# Editing an antibody Fv against a DUF4327 protein

The target is a DUF4327 domain-containing protein from Cyanobacterium.

Target sequence: MPNKQVIHPMVKLQQKVVSLVNSEIIKPNDSIGKIALLFGDQWSFFKSELVAYGFSMQDPVSDILVVETWDD

Starting Fv and first template, with VH and VL each numbered sequentially: VH: EVQLQESGPSLVKPSQTLSLTCSVTGDSISVNYVSWIRKFPGNKLEYMGYIKRSRRKFYHPSLKSRISITRDTSKNQYYLQLNSVTTEDTATYYCASKHGDVWGAGTTVTVSS VL: DIVLTQSPATLSVTPGDSVSLSCRASQSTLGLHHWYQQKSHESPRLLIKYIDDRASGIPSRFSGSGSGTDFTLSINSVETEDFGMYFCQQNFLGSLTFGGGTKLEIK

Structure prediction before any mutation:
């Protein structure tokens, strides 16, 4: 069972969020919790990672978009 | 109610490190971010960076080699260090909350020989 | 970096006039575009966030608009308390930059 990522998982999350905002599927001011439905089975993992990075589900999606680098 | 107050030296010599403190009083737990912004002579603003309560940091790329933003949660204080200052670092320095709802009064720092 | 260019540098108006302040970005900000006001001897104050969302406590005479790279702050019927500096700001992908500012002054 693979348990290590070659690509930083938060870079993948951020890229998907950029795409969703570009496509106007979500707005930058939407809460992070609102994007849960768009990630399906992966959401529990990404939610756990976001919480570990200090994000709240009530924070705006734009807080993800501001991050230049994702440190361990 | 939350209040922010900057403190530190008003005069720093070139090549030294500028160190400023942002003290948070009142409902300090509601403050999730502290940002540092500076205003140059001529009314130009520069966003320097931020730190979250969770210790997540961001630095403006132009300052990344010289800047450090840290915090001490036990003291409700946030710190800015800017290394190797020049006269071009003369500015009024502000700390502010995440949404810009609360700003400190600002502290003017002159970098001069 | 995303460069924000504000125009005009100075607007001289009489209270009661309606004005528009322009901010242009060198590339898309994905709607992470905001407006601040700074009156003389005061700290900056957030007016508009995410292009058009008024911050708490901001009077309805302030409105924001725009898309892509072209943004506008409108003030309907300028009041004497509105004179001061206005800055646009964007924070997409770590490119946190302010515009050069527009000074709103009494004619």
């Amino acid at each position: 069972m693979p348990n290590k990522q070659v690509i930083h998982p938060m870079v993948k999350l951020q890229q998907k969020v950029v795409s969703l905002v570009n496509s106007e599927i979500i707005k930058p001011n939407d809460s992070i919790g609102k994007i849960a439905l768009l990630f399906g089975d992966q959401w529990s993992f990404f939610k756990s990672e976001l919480v570990a990075y200090g994000f709240s589900m009530q924070d705006p999606v734009s807080d993800i978009l501001v991050v230049e680098t994702w440190d361990d | 109610e939350v209040q922010l107050q900057e403190s530190g030296p008003s005069l720093v010599k070139p090549s030294q490190t500028l160190s400023l403190t942002c003290s948070v009083t009142g409902d300090s737990i509601s403050v999730n971010y502290v940002s540092w912004i500076r205003k140059f002579p001529g009314n130009k603003l520069e966003y320097m960076g931020y730190i979250k309560r969770s210790r997540r940091k961001f630095y403006h790329p132009s300052l990344k080699s010289r800047i450090s933003i840290t915090r001490d949660t036990s003291k409700n204080q946030y710190y800015l260090q800017l290394n190797s200052v020049t006269t071009e670092d003369t500015a009024t320095y502000y700390c502010a909350s995440k949404h810009g709802d609360v700003w400190g009064a600002g502290t003017t720092v002159t970098v001069s020989s | 970096d995303i460069v924000l260019t504000q125009s005009p540098a100075t607007l001289s108006v009489t209270p009661g006039d309606s004005v528009s302040l322009s901010c242009r970005a060198s590339q898309s900000t994905l709607g992470l575009h905001h407006w601040y006001q700074q009156k003389s001897h005061e700290s900056p104050r957030l007016l508009i966030k995410y292009i058009d969302d008024r911050a708490s406590g901001i009077p309805s005479r302030f409105s924001g608009s725009g898309s892509g790279t072209d943004f506008t702050l409108s003030i309907n019927s300028v009041e004497t308390e509105d004179f001061g500096m206005y800055f646009c700001q964007q924070n997409f992908l770590g490119s946190l930059t302010f515009g050069g500012g527009t000074k709103l002054e009494i004619k």

All structures and binding effects described here come from prediction, not measurement.

## Mutant 1

Q: How would binding shift with VL L32->Y/VL Y50->I?

A: It would likely weaken, so the template stays. The edits add an aromatic ring to CDR-L1 and remove one from CDR-L2. Neither template nor mutant docks reliably, so contacts cannot explain the decline.

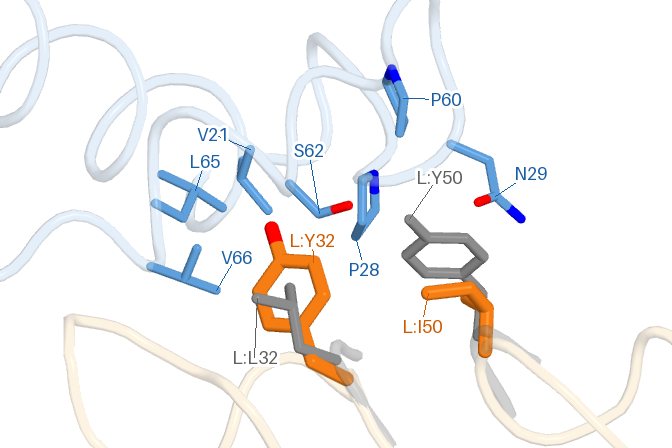
VL L32->Y/VL Y50->I with target P28, S62 and L65, showing old side chains in gray, new ones in orange and target residues in blue. The close-ups each come from a single predicted structure, whose polar contacts are dashed; some don't hold up in repeat predictions, and the text doesn't count them.

## Mutant 2

Q: Does VH Y33->L/VH F58->Y gain or lose affinity?

A: Neither; predicted affinity is about the same, and the template stays. CDR-H1 gives up a phenol ring and CDR-H2 gains a hydroxyl, but the binder's placement remains uncertain.

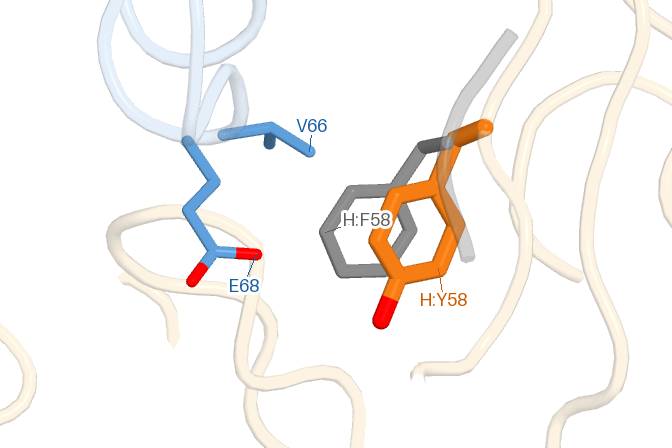
VH F58->Y with target V66 and E68.

## Mutant 3

Q: How does VH R56->K/VL L93->K alter the interaction?

A: The modelled interaction is essentially unaltered, and the edits are dropped. Lysine keeps the positive charge in CDR-H2 and adds one to CDR-L3, without settling how the binder docks.

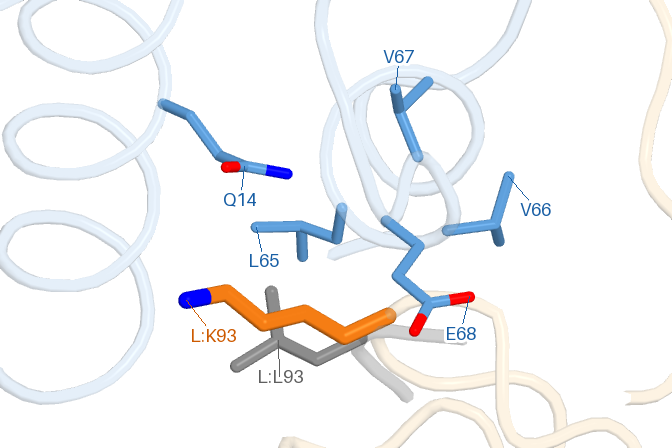
VL L93->K with target Q14, L65 and V66.

## Mutant 4

Q: What would VL L32->E/VL N91->D do to binding?

A: It would probably weaken, so the template stays. Two new acidic side chains might suit this acidic target poorly, but there is no dependable structure to support that inference.

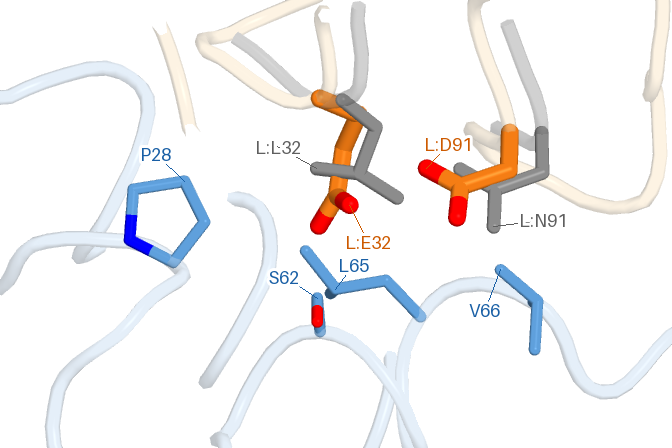
VL L32->E/VL N91->D with target S62, L65 and V66.

## Mutant 5

Q: Does VH R56->L raise or lower affinity?

A: It raises predicted affinity and becomes the template. With arginine the binding mode was unresolved; now CDR-H2 rests its leucine against target Y53, F55 and V67. This hydrophobic patch probably suits a nonpolar side chain better than charged arginine or lysine.

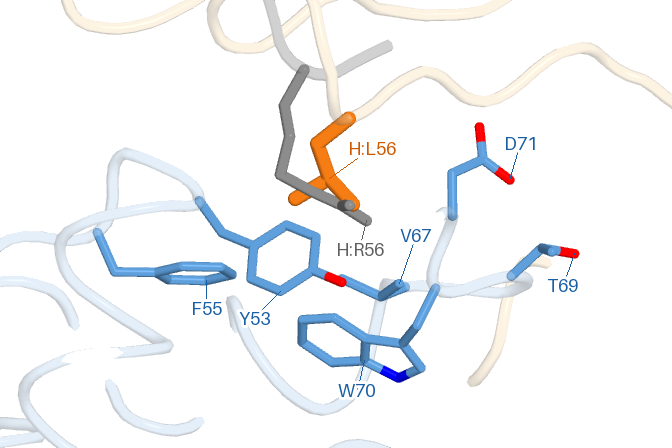
VH R56->L with target Y53, F55 and V67.

## Mutant 6

Q: How does VL N91->M affect the interaction?

A: The computed interaction is enhanced, and the edit is carried forward. Both residues lie against target V66 from CDR-L3, but methionine is presumably the better partner for a nonpolar valine. The gain comes despite lost packing between VH Y50 and target V66, VL L30 and target V21, and VL F92 and target L65.

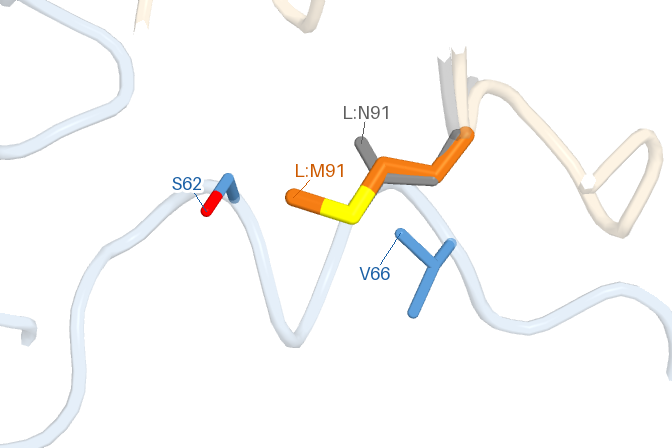
VL N91->M with target S62 and V66.

## Mutant 7

Q: How would binding shift with VH H99->Y?

A: It would probably not shift much, so the template stays. The CDR-H3 histidine only grazes target D63 and V66, whereas tyrosine sits against V66, as VH Y50 and VL L96 now also do. The added contact brings no clear predicted benefit.

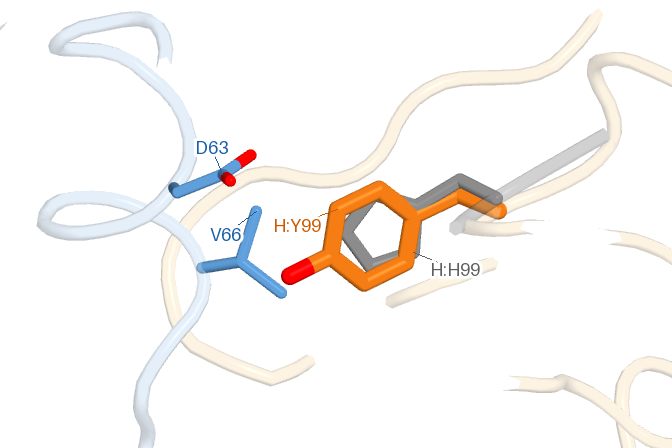
VH H99->Y with target D63 and V66.

## Mutant 8

Q: Does VH Y50->S/VL L30->G gain or lose affinity?

A: It loses a great deal of predicted affinity and is discarded. In the template, VH Y50 brushes target V66 and V67, while VL L30 leans on helical target residues V18 and N22. The mutant has no reliable binding mode. Stripping away nonpolar surface is a plausible cause, though either edit could be responsible.

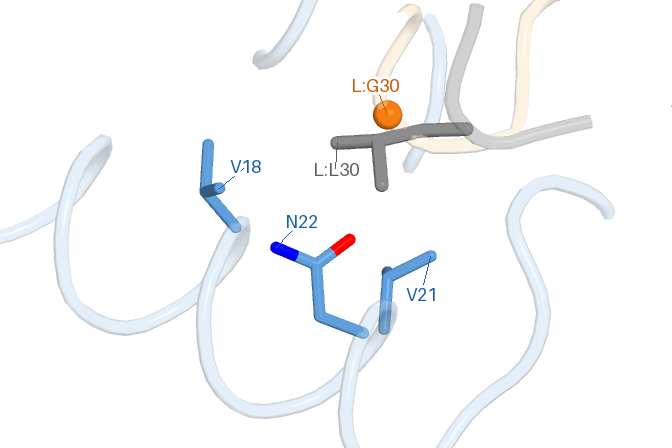
VL L30->G with target V18, V21 and N22.

## Mutant 9

Q: How does VH H99->Y/VL L32->I alter the interaction?

A: The modelled interaction is enhanced, giving a new template. The tyrosine again turns light contact into packing against target V66, joined by VL L96. Isoleucine keeps leucine's contacts with target S62 and L65 but leaves P28. Since the tyrosine alone changed little, isoleucine probably supplies the gain, by itself or in combination; its branching may fit this helix better.

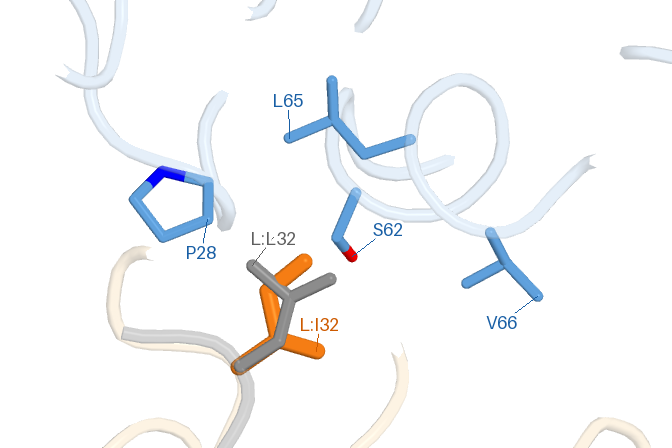
VL L32->I with target P28, S62, L65 and V66.

## Mutant 10

Q: What would VL M91->S do to binding?

A: It would likely weaken, so methionine stays. Short, polar serine scarcely reaches target V66, which methionine lies against. Together with the earlier asparagine, this suggests that the position needs both reach and nonpolar character.

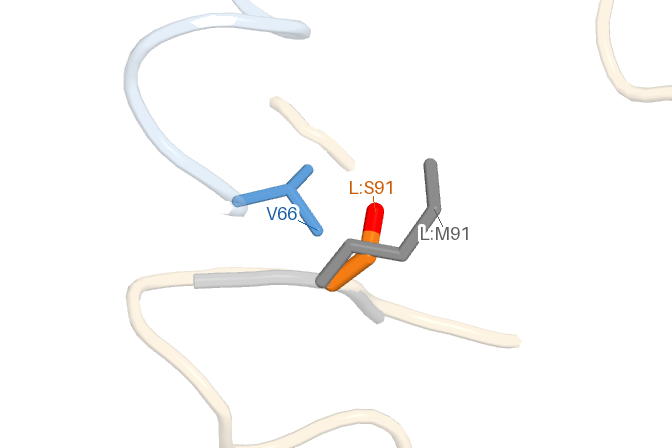
VL M91->S with target V66.

## Mutant 11

Q: Does VH Y99->K/VL G94->R raise or lower affinity?

A: It sharply lowers predicted affinity, and the template stays. Lysine finds no lasting contact where tyrosine met target V66. Glycine's backbone hydrogen bond to target V66 gives way to arginine lying against target E68. VL I32 picks up target P28, but VL L30 leaves target V18 and VL L96 leaves target V66. The pair probably costs so much because it loosens the grip on that valine.

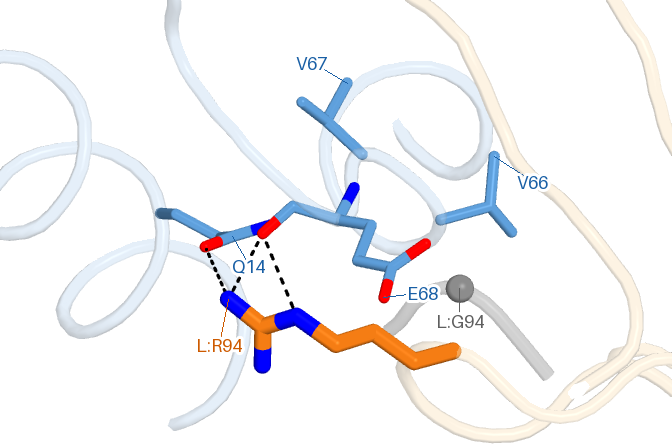
VL G94->R with target V66, V67 and E68.

## Mutant 12

Q: How does VH F58->Y affect the interaction?

A: The computed interaction is about the same, and phenylalanine stays. Either ring only skims target E68, so the extra hydroxyl seems to have little to offer at this edge of the interface.

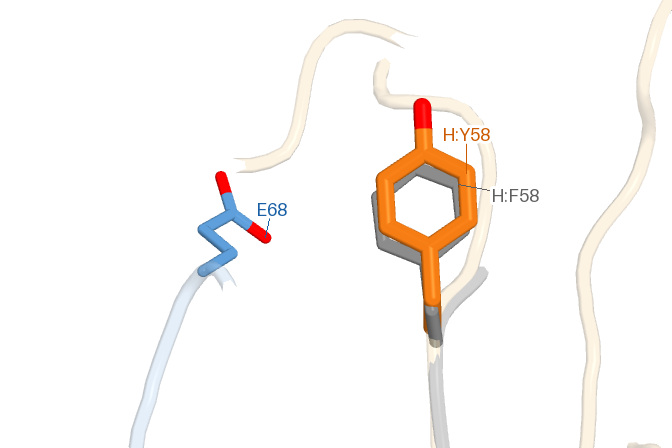
VH F58->Y with target E68.

## Mutant 13

Q: How would binding shift with VL L30->F/VL I32->R?

A: It would likely weaken greatly, so both edits are dropped. The template's leucine meets target V18 and N22, and its isoleucine meets target S62 and L65; the mutant cannot be placed with confidence. A bulky ring, a charge beside target L65, or both may disrupt the fit of CDR-L1.

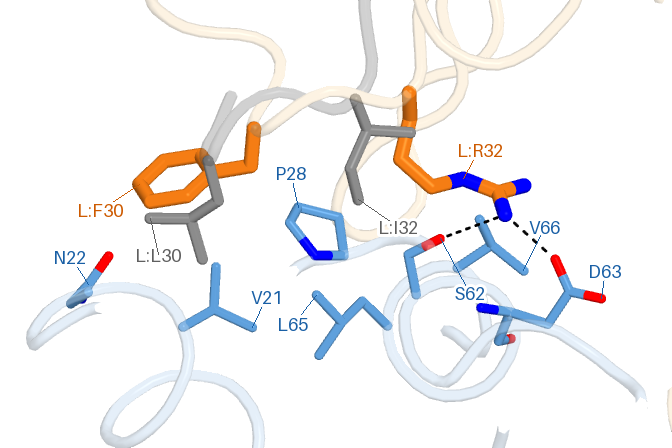
VL L30->F/VL I32->R with target N22, S62 and L65.

## Mutant 14

Q: Does VH R53->S/VL D53->E gain or lose affinity?

A: It gains predicted affinity and becomes the template. In CDR-H2, arginine's packing against target G54 is replaced by a hydrogen bond from serine to the backbone of target Y53. In CDR-L2, aspartate hardly reaches target N29, while the longer glutamate hydrogen-bonds to it. Either new bond could account for the gain.

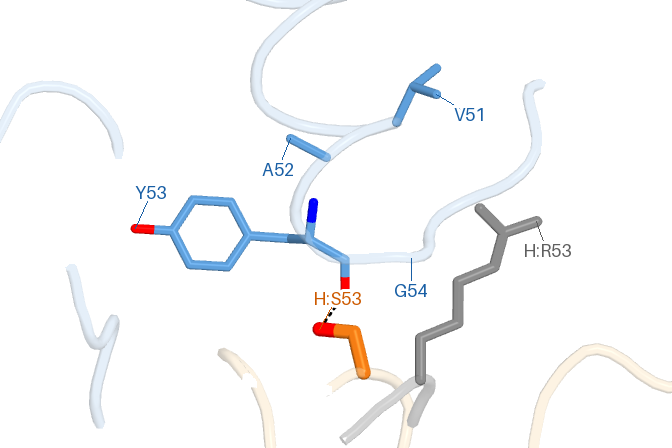
VH R53->S with target A52, Y53 and G54.

## Mutant 15

Q: How does VH Y99->F/VH D101->A alter the interaction?

A: The modelled interaction is enhanced, and both edits enter the template. Phenylalanine contacts target V66 as tyrosine did, and neither aspartate nor alanine touches the target consistently. The contacts therefore leave the gain unexplained, although shedding a hydroxyl near the valine or a negative charge from CDR-H3 might help.

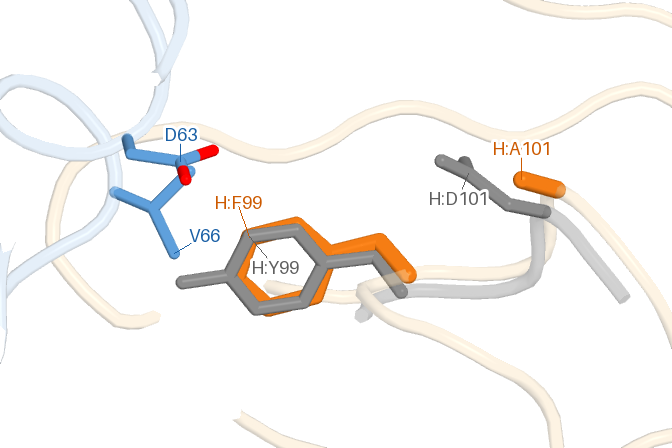
VH Y99->F/VH D101->A with target D63 and V66.

## Mutant 16

Q: What would VH F99->Y/VL L96->I do to binding?

A: It would probably weaken, so the template stays. Both original residues press on target V66; now tyrosine meets target P60 instead, and isoleucine makes no stable contact. VH L56 gains target W70, but VH Y33 loses its hydrogen bond to target D63, VH S53 its packing with target Y53, and VH R55 its salt bridge to target E49. Tyrosine reached target V66 in earlier mutants, so the isoleucine may contribute to this shift, but neither edit is isolated.

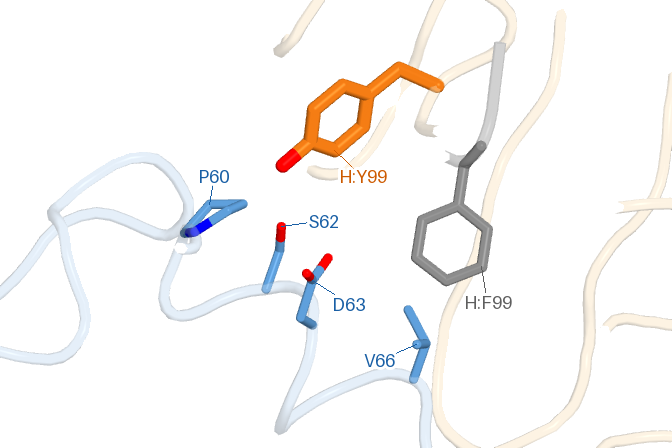
VH F99->Y with target P60, D63 and V66.

## The final design

Mutant 15 is the best overall, with a confidently modelled interface and far better predicted binding than the start. It carries VH R53->S/R56->L/H99->F/D101->A and VL L32->I/D53->E/N91->M.

Final sequence: VH: EVQLQESGPSLVKPSQTLSLTCSVTGDSISVNYVSWIRKFPGNKLEYMGYIKSSRLKFYHPSLKSRISITRDTSKNQYYLQLNSVTTEDTATYYCASKFGAVWGAGTTVTVSS VL: DIVLTQSPATLSVTPGDSVSLSCRASQSTLGIHHWYQQKSHESPRLLIKYIDERASGIPSRFSGSGSGTDFTLSINSVETEDFGMYFCQQMFLGSLTFGGGTKLEIK

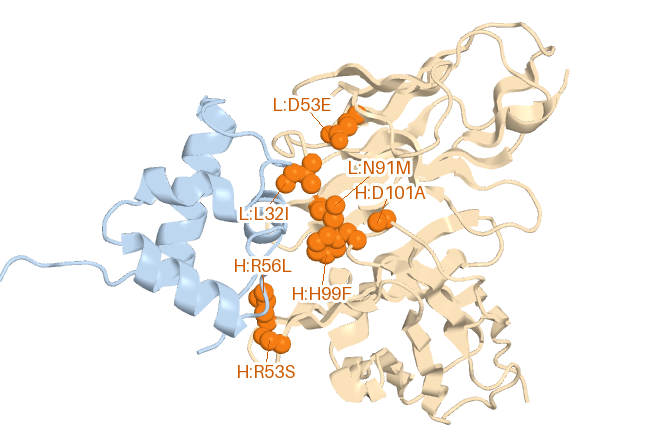
The final complex, with the target in pale blue, the binder in pale orange and side chains that differ from the start as orange spheres.

## What this target wants

The predictions favor a nonpolar enclosure around target V66, built from VL M91, VL L96 and VH F99, with backbone hydrogen bonds from VL L93 and VL G94. Nearby, they favor medium-sized aliphatic residues: VL L30 against target V18 and N22, and VL I32 against target S62 and L65, supported by aromatic VL F92. The patch at target Y53, F55 and V67 prefers leucine to a charged residue at VH 56.

Polar contacts complete the modelled interface. VH K52 forms salt bridges with target D59 and D63, and VH R55 with target E49. Hydrogen bonds link VH N32 to target G54 and D59, VH Y33 to target D63, VH S53 to target Y53, VL Y50 to target S62, and VL E53 to target N29.

The predictions disfavor a short polar residue at VL 91. Less certainly, because these edits came in pairs, they argue against charges at VL 32 or VH 99, glycine or phenylalanine at VL 30, arginine at VL 94 and isoleucine at VL 96.